The site here poses a mixed chemical problem: a binder has to cover exposed hydrophobic side chains, meet loop backbone with hydrogen bonds, and accommodate both a glutamate on a helix and arginines on a loop. The target is the C-type lectin domain of rat C-type lectin domain family 2 member D5, and the binder is an antibody Fv. All structures and binding effects below are computed, not measured, and may be mistaken.

Target sequence: VGNKCFYFNEIPSNWTLSQTLCKEQGAELARFDTEEELNFLRRYKGSSGYWFGLHRESSAHPWKWTDNTEYNNSVSIGGDEKHGFLSDNGFSSGRGYIVRKSICRKPNSY

Starting Fv: VH: QVQLQESGPGLVKPSETLSLTCTVSGYSIANLSYWNWIRQPFGKGLEWMGYILTKTVKDFNPSLKNRVTISRDTSKNQFSLKLSSVTAADTAVYYCARLDYGSEDDYWGQGTTVTVSS VL: DIQMTQSPSSLSASVGDRVTITCRASQDLEKYLNWYQQKPGKAPKLLIYYANKLVSGVPSRFSGSGSGTDYTFTISSLQPEDIATYFCQQYATQLLTFGGGTKLEIK

This is the structural model for those sequences.
């Protein structure tokens, strides 16, 4: 994974604003394509939680990435909230209005 | 070392626009930070007015949203407040501040009093 | 936005007393709450952040506690220099909100 497409935003913001800030840098809130990417980024993140690109309409709906493709549930997501953040325990869900740091990823282009 | 200083007219006529500037020293406002305006009528509580984070990323107190704008000038290391259509209710001490979410490091200007009077 | 209800609005206490001020939020803050002290003619000064963390240099008689929607600020032994107005302020959301303030007097 090597950090080639990922950017850590250390300025806290809510989930929606975090996506806006990612887009201003030509990126999106991160999606993780492999468990190896996730494990690598967990080692480099700080002690706080970081928003990433999963969201859902309710706890009864499937998780989706920011491009609305459905998440395959390869990693379980803790909690009953509607927005994904990376915690020390893996994927967690949080209240979207909460201000957190975030991880951006540029779309795969080459 | 980071210092903020408010400046602007202390007296504004009703229906006109209140305009204040915050000059920042010891830190570049081009760095990503939340630059805020807060006001306080004499003897009353604090009211958050809004922030600017980037040239385009800003947000405001909903009760003031139709009347308030915030802008920045990175070449002068300043950010500014405009509040339109003022009335006597807008008489207050106005503070500029850098307020970090989750940090013990916040920085406030000394405050400037603005009186709205004919 | 999040409504902050602070009580009491004013308080008189004697030197040496334990003083307690409360704030209630309309939504869960996850401990993203500050406590400020403001003396007359001065800008607010941050005393406590993240509900219970003391800013460097702030006397240990000041403390904070709470979680969720209910938060408490305490002065364990009131000193004469603690005459001020105290404010809670949530930073859980982008739109910041202050409590109404508590004016503390010595009697």
């Amino acid at each position: 994974v090597g950090n080639k497409c990922f950017y850590f935003n250390e300025i806290p913001s809510n989930w929606t604003l975090s996506q806006t800030l990612c887009k201003e840098q030509g990126a999106e809130l991160a999606r993780f394509d492999t468990e190896e990417e996730l494990n690598f980024l967990r080692r480099y993140k700080g002690s706080s939680g970081y928003w990433f690109g999963l969201h859902r309409e309710s706890s009864a709906h499937p998780w989706k990435w920011t491009d609305n493709t459905e998440y395959n549930n390869s990693v379980s997501i803790g909690g009953d909230e509607k927005h994904g953040f990376l915690s020390d325990n893996g994927f967690s869900s949080g209240r979207g209005y909460i201000v957190r740091k975030s991880i951006c990823r540029k779309p795969n282009s080459y | 070392q980071v210092q903020l200083q408010e400046s602007g007219p202390g007296l504004v006529k009703p229906s006109e626009t209140l305009s204040l500037t915050c000059t920042v020293s010891g830190y570049s406002i081009a760095n990503l930070s939340y630059w805020n305006w807060i006001r306080q009528p004499f003897g009353k509580g604090l009211e958050w007015m809004g922030y600017i984070l980037t040239k385009t990323v800003k947000d405001f107190n909903p009760s003031l949203k139709n009347r308030v704008t915030i802008s920045r000038d990175t070449s002068k290391n300043q950010f500014s407040l405009k509040l339109s259509s003022v009335t006597a209710a807008d008489t207050a001490v106005y503070y500029c501040a850098r307020l970090d979410y989750g940090s013990e490091d916040d920085y406030w200007g000394q405050g400037t009093t603005v009186t709205v009077s004919s | 936005d999040i409504q902050m209800t602070q009580s009491p609005s004013s308080l008189s206490a004697s030197v040496g007393d334990r003083v307690t001020i409360t704030c209630r939020a309309s939504q869960d803050l996850e401990k993203y709450l500050n406590w400020y002290q403001q003396k007359p003619g001065k800008a607010p000064k941050l005393l406590i952040y993240y509900a219970n963390k003391l800013v460097s240099g702030v006397p240990s008689r000041f403390s904070g506690s709470g979680s969720g929607t209910d938060y408490t600020f305490t002065i364990s032994s009131l000193q004469p220099e603690d005459i001020a107005t105290y404010f809670c302020q949530q930073y859980a959301t982008q739109l910041l909100t202050f409590g109404g303030g508590t004016k503390l007097e010595i009697k």

Numbering runs sequentially along each chain, with no antibody numbering scheme. At the start, the heavy chain covers target I11 and P12 and the helical residues L17, L21 and E24. The light chain lies mainly along the target loop from R95 to R100. Each trial is built on, and compared with, the best design so far, called the incumbent.

## Trial 1: heavy-chain D100N

Heavy-chain D100N is predicted to boost binding. The aspartate in CDR-H3 has no consistent contact with the target, and the asparagine only grazes target P12, while heavy-chain T56 loses its hydrogen bond to target E24. These contacts do not explain the gain, though removing a charge near the interface may lower the cost of shedding water. The mutation is carried forward.

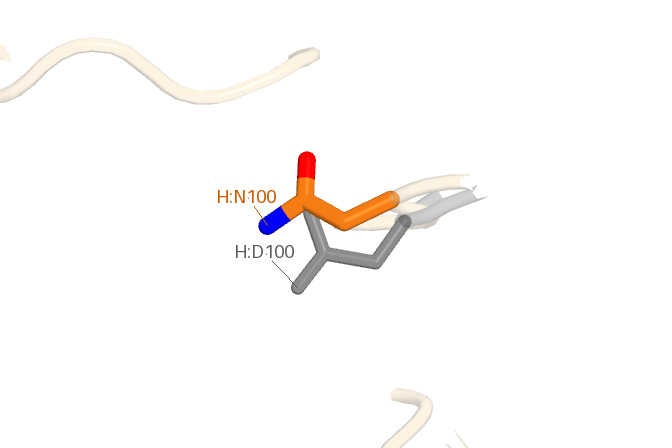
Heavy-chain D100N, with the old side chain gray and the new one orange; target residues are blue in the close-ups, but none is near enough to appear here. Each close-up shows one of several predicted models, with close polar atoms joined by dashes; the text follows the consensus of the predictions, so the two can differ.

## Trial 2: heavy-chain Y34E, light-chain D28W

Heavy-chain Y34E with light-chain D28W ranks far lower. In the incumbent, Y34 in CDR-H1 rests against target I11 and hydrogen-bonds to the backbone of target P12. D28 in CDR-L1 forms a salt bridge with target R95 and a backbone hydrogen bond to target Y97. The variant cannot be placed reliably, so its contacts are unknown. A carboxylate beside isoleucine or a bulky indole beside the loop could be responsible, and both mutations are dropped.

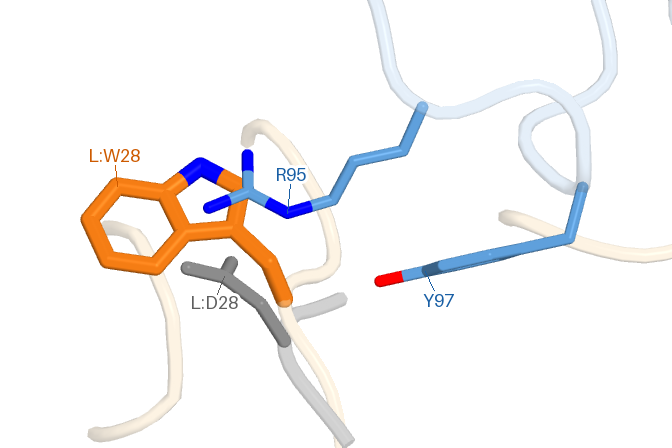
Light-chain D28W, shown with target R95 and Y97.

## Trial 3: heavy-chain Y101R, light-chain D28I

With heavy-chain Y101R and light-chain D28I, computed binding goes up. In CDR-H3, the tyrosine lies against target P12 and V99, which the arginine only brushes. Light-chain I28 gives up the salt bridge but still leans on target R95 and keeps the backbone hydrogen bond to Y97. Arginine has a hydrocarbon stem that isoleucine can cover, which may be worth more than an exposed ion pair. Neither mutation can be credited alone, and both join the incumbent.

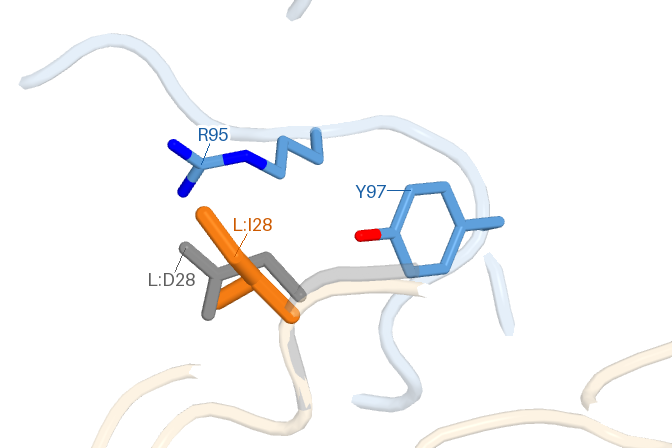
Light-chain D28I beside target R95 and Y97.

## Trial 4: heavy-chain T54D

Heavy-chain T54D is predicted to be harmless, with no real gain. This CDR-H2 threonine sits at the fringe of target L21 and E24. Aspartate brings a negative charge close to E24, while heavy-chain T56 regains its hydrogen bond to that glutamate. The two effects may cancel, or water may screen the repulsion. The incumbent stays.

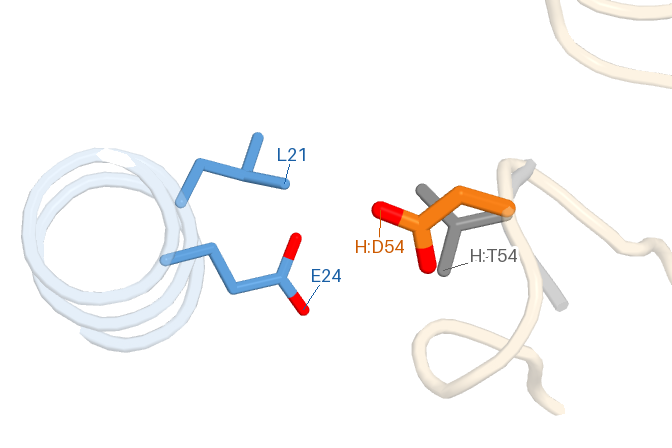
Heavy-chain T54D with target L21 and E24.

## Trial 5: heavy-chain T54R/T56S, light-chain Y32R

The calculation favors heavy-chain T54R/T56S combined with light-chain Y32R. Heavy-chain R54 has the reach and charge to form a salt bridge with target E24, whereas S56, like the threonine before it, only skims that residue. In CDR-L1, R32 preserves the tyrosine's contact with target I98 and adds a hydrogen bond to the backbone of V99, despite coming close to the positive charge of target R100. Either arginine could account for the gain. All three mutations are kept.

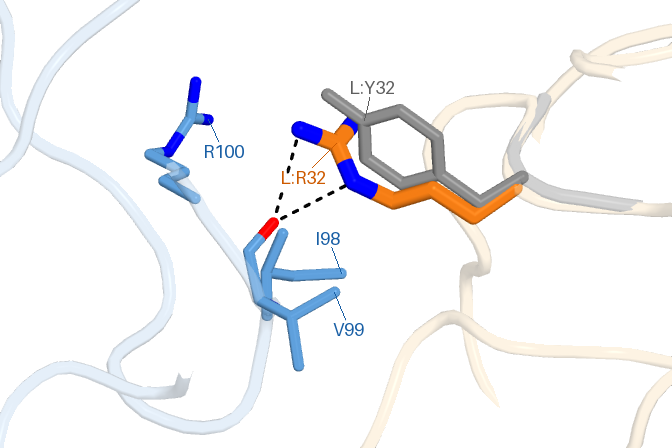
Light-chain Y32R next to target I98, V99 and R100.

## Trial 6: heavy-chain Y34F/L53N

Heavy-chain Y34F/L53N is predicted to diminish binding sharply. Phenylalanine lacks the hydroxyl that Y34 offers the backbone of target P12, and asparagine puts a polar amide where CDR-H2 residue L53 covers target L21. No dependable complex emerges, so these are only plausible causes, and their shares are unknown. The pair is discarded.

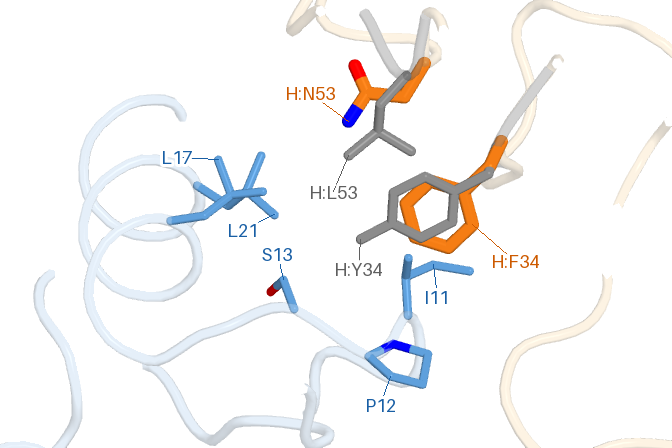
Heavy-chain Y34F/L53N, laid onto the incumbent's pose, with target I11, P12, S13, L17 and L21.

## Trial 7: heavy-chain Y51R/R54H

Computed binding goes down with heavy-chain Y51R/R54H. Y51 in CDR-H2 makes light contact with target L17, and its replacement finds no lasting partner. H54, shorter than arginine and mostly neutral, loses the salt bridge to target E24. Heavy-chain L53 picks up target I11, but heavy-chain Y34 loses its hydrogen bond to P12 and light-chain Q94 leaves target S13. The lost polar contacts are likely contributors, and neither mutation is retained.

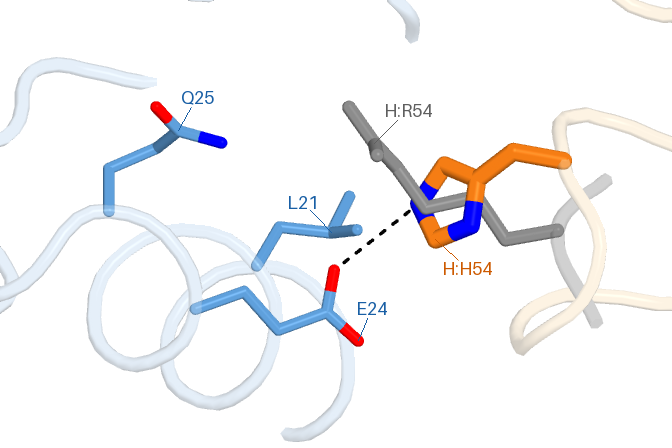
Heavy-chain R54H near target L21, E24 and Q25.

## Trial 8: heavy-chain Y34M

Heavy-chain Y34M ranks lower. Methionine still lies against target I11 but cannot donate the hydrogen bond to the P12 backbone. Elsewhere, light-chain Q94 shifts from target S13 and N14 toward L17, and heavy-chain S56 gains a hydrogen bond to target E24. As a single mutation, this suggests that hydrophobic contact alone does not replace tyrosine's ring and hydroxyl. Y34 stays.

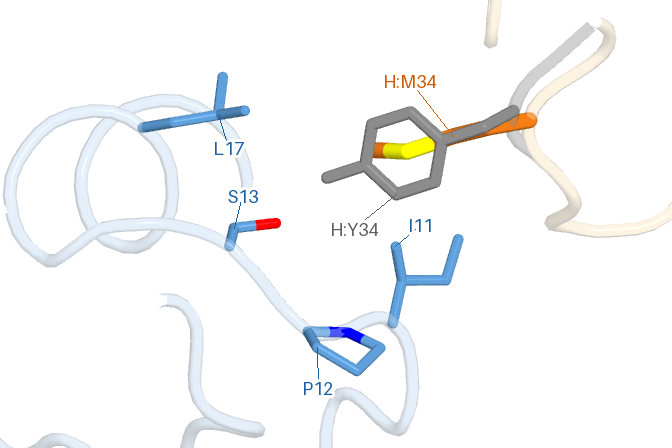
Heavy-chain Y34M among target I11, P12, S13 and L17.

## Trial 9: heavy-chain L53I, light-chain I28D/Y91F

Heavy-chain L53I with light-chain I28D/Y91F is disfavored by the calculation. The differently branched I53 contacts target I11 in place of L21. Light-chain D28 restores the original salt bridge to target R95, and F91 in CDR-L3 remains as marginal to target V99 as the tyrosine. Uncovering L21 may be the cost, although nothing isolates it. As in trial 3, the design without the position 28 salt bridge comes out ahead, so the incumbent holds.

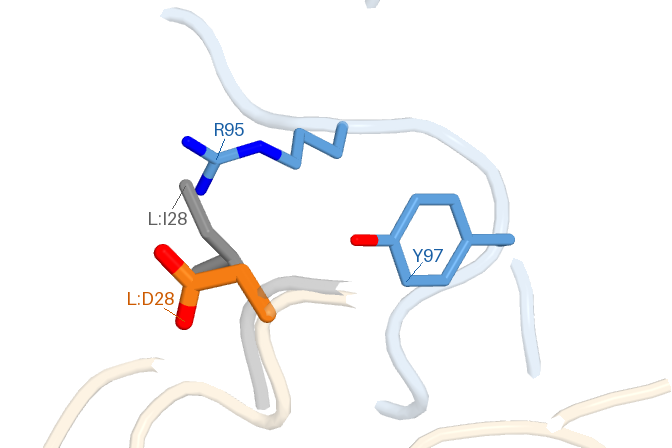
Light-chain I28D facing target R95 and Y97.

## Trial 10: heavy-chain L32D

Heavy-chain L32D leaves computed binding essentially unchanged. Both side chains at this CDR-H1 position touch target I11, and heavy-chain L53 now does too. That a carboxylate is tolerated suggests a partly exposed position where the charge can stay in water. The mutation is not adopted.

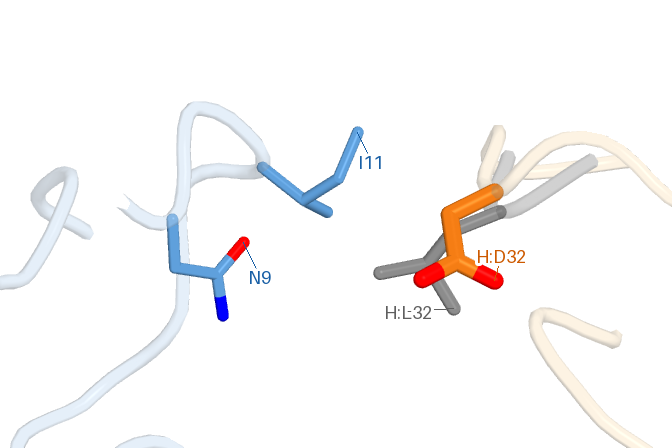
Heavy-chain L32D with target N9 and I11.

## Trial 11: light-chain Q27Y/Y91I/A92I

Light-chain Q27Y/Y91I/A92I is predicted to be harmful. In CDR-L1, Y27 turns a glancing contact with target Y97 into packing and hydrogen bonds with both R95 and Y97. I91 stays peripheral to target V99. In CDR-L3, I92 keeps alanine's backbone-to-backbone hydrogen bond with V99 and adds contact with target I98, and the heavy chain gains contacts too.

However, light-chain I28 loses its hold on target R95 and Y97, and light-chain E30 loses its salt bridge to R95. The new contacts seem to come at the expense of more useful ones, and the set is rejected.

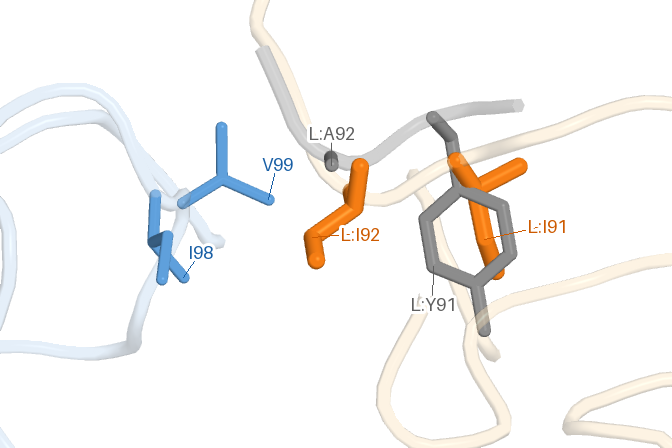
Light-chain A92I and Y91I with target I98 and V99.

## Trial 12: heavy-chain L32F

Heavy-chain L32F ranks level with the incumbent. The ring keeps the contact with target I11 and extends to L21, with no computed benefit. Since aspartate is also tolerated, this position appears fairly indifferent to side-chain chemistry. Leucine remains.

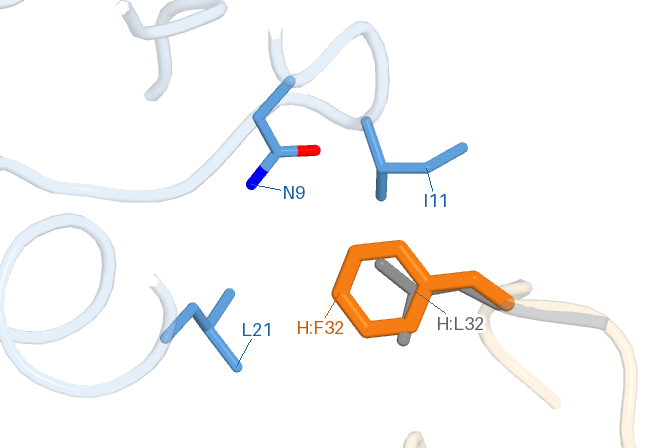
Heavy-chain L32F alongside target N9, I11 and L21.

## Trial 13: light-chain R32L/A92I

Light-chain R32L/A92I is predicted to diminish binding. Leucine removes the like charge near target R100, but it also loses the hydrogen bond to the V99 backbone and hardly reaches I98. I92 again contacts target I98, and light-chain I28 again comes away from target R95 and Y97. Light-chain E30 loses I98 as well. New contacts from heavy-chain L32 to target L21 and light-chain Q94 to target V99 apparently do not compensate. Either mutation could be at fault, and neither is kept.

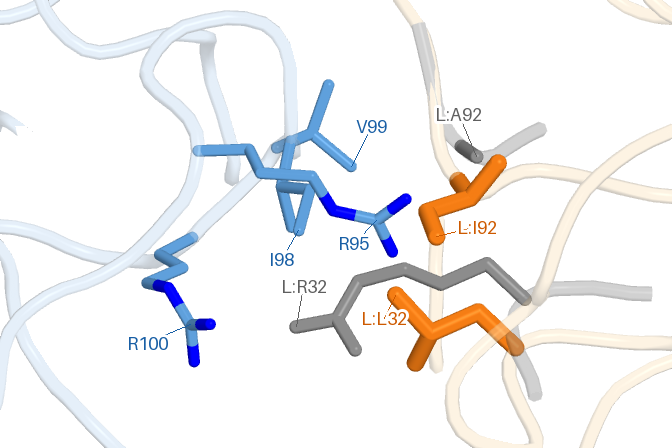
Light-chain A92I and R32L with target R95, I98, V99 and R100.

## Trial 14: light-chain Q27V/A92V

The calculation disfavors light-chain Q27V/A92V. V27, like glutamine, only brushes target Y97. V92 retains the backbone hydrogen bond to target V99 and adds packing against Y97 and I98. Light-chain Q94 loses target S13 but gains a hydrogen bond to N14, and CDR-H3 gains contact with target I11 and V99. The contacts offer no clear reason for the decline, though a branched side chain may fit awkwardly at position 92. The incumbent is unchanged.

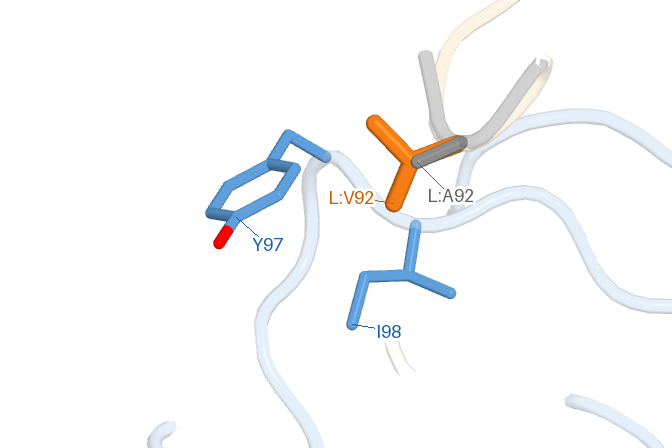
Light-chain A92V against target Y97 and I98.

## Trial 15: heavy-chain Y34A/R101M, light-chain A92K

Computed binding falls steeply with heavy-chain Y34A/R101M and light-chain A92K. Alanine removes the ring and hydroxyl that meet target I11 and P12, methionine replaces the arginine now resting on P12, and lysine puts a long, charged side chain where the binder's backbone meets target V99. The binding geometry is too uncertain to read new contacts or assign blame. All three are dropped.

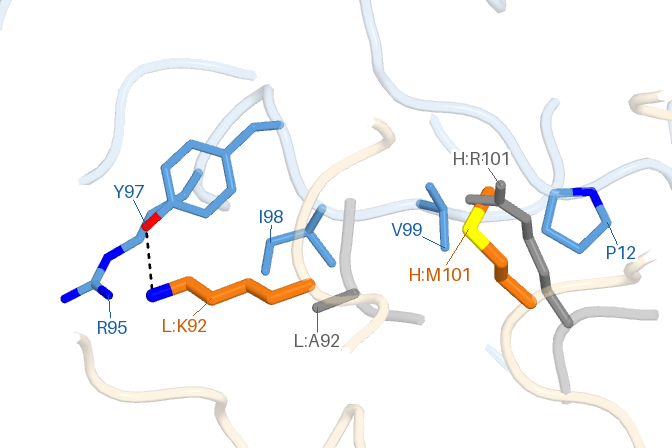
Light-chain A92K and heavy-chain R101M with target P12, R95, Y97, I98 and V99.

## Trial 16: light-chain A92W

Light-chain A92W is predicted to be very harmful. The indole contacts target I98, and the backbone hydrogen bond to V99 survives. Yet light-chain I28 loses target R95 and Y97, and light-chain E30 loses its salt bridge to R95. Gains by heavy-chain Y34 at target S13 and light-chain Q94 at target V99 do not offset this. With position 92 changed alone, the likely reading is that bulk here pushes CDR-L1 away from the target loop. Alanine stays.

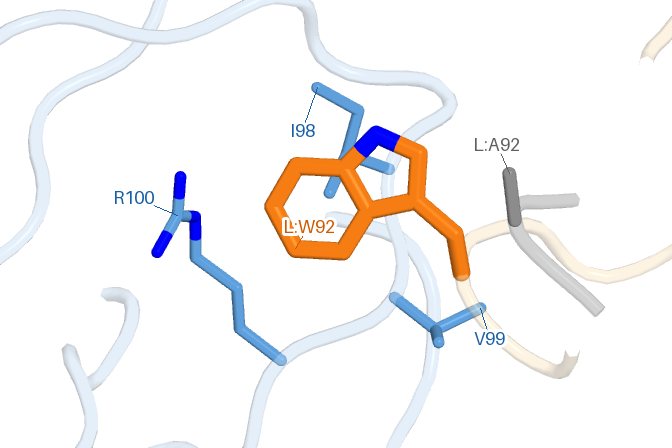
Light-chain A92W with target I98, V99 and R100.

## Trial 17: light-chain Y91D

Light-chain Y91D is predicted to be neither helpful nor harmful. Tyrosine and aspartate both make only faint contact with target V99, which heavy-chain R101 now packs against. The side chain at position 91 seems to contribute little to the interface, and the mutation is not taken up.

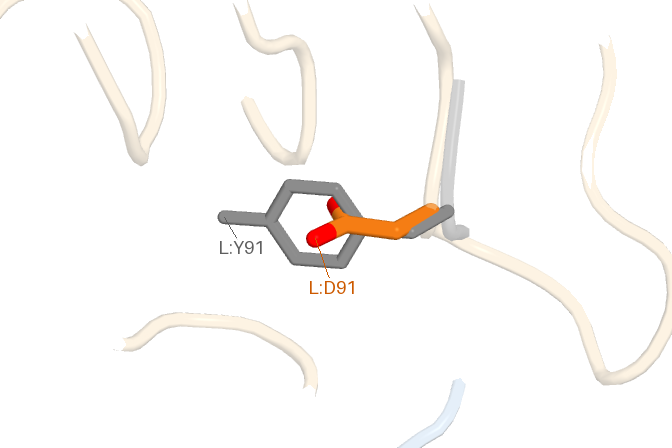
Light-chain Y91D, with no target residue near enough to be drawn.

## The resulting design

The best design overall comes from trial 5 and carries heavy-chain T54R/T56S/D100N/Y101R and light-chain D28I/Y32R. It ranks far higher than the start, and its interface is predicted with confidence.

Final Fv: VH: QVQLQESGPGLVKPSETLSLTCTVSGYSIANLSYWNWIRQPFGKGLEWMGYILRKSVKDFNPSLKNRVTISRDTSKNQFSLKLSSVTAADTAVYYCARLNRGSEDDYWGQGTTVTVSS VL: DIQMTQSPSSLSASVGDRVTITCRASQILEKRLNWYQQKPGKAPKLLIYYANKLVSGVPSRFSGSGSGTDYTFTISSLQPEDIATYFCQQYATQLLTFGGGTKLEIK

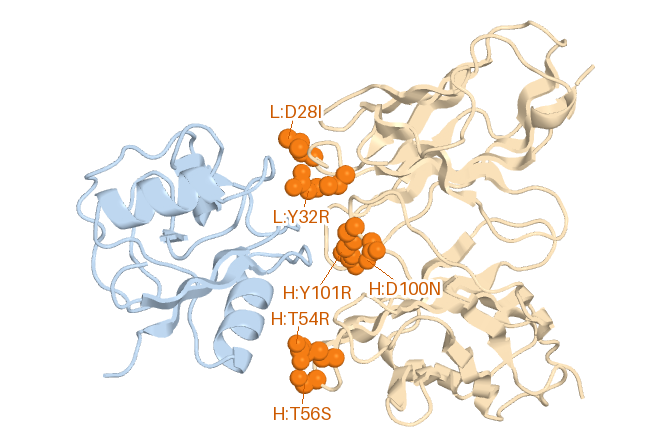
The whole final complex, with the target pale blue, the binder pale orange and the side chains that differ from the start as orange spheres.

## What this target wants

On the heavy chain, the predictions favor tyrosine at 34, covering target I11 and hydrogen-bonding to the P12 backbone. Every variant that replaces it ranks lower. Along the target helix, they favor keeping hydrophobic L53 and V57 against L21 and L17, with a long, positive side chain at 54 to reach E24. In CDR-H3, neutral asparagine is preferred to aspartate at 100, and the favored design rests R101 on target P12.

On the light chain, the favored arrangement follows the target loop closely. I28 covers target R95 and bonds through its backbone to Y97, E30 pairs with target R95 and R100, and R32 meets target I98 and the V99 backbone. The support for I28 and R32, as for heavy-chain R54 and R101, comes from combined mutations. Light-chain A92 pairs backbone to backbone with target V99, and the predictions favor keeping it small. Light-chain T93 against target Y97 and Q94 against target S13 and N14 complete the interface but are never varied.

Heavy-chain 32 and light-chain 91 tolerate change without a computed gain. The predictions argue against replacing heavy-chain Y34, enlarging light-chain A92, and adding contacts that cost CDR-L1 its hold on target R95 and Y97.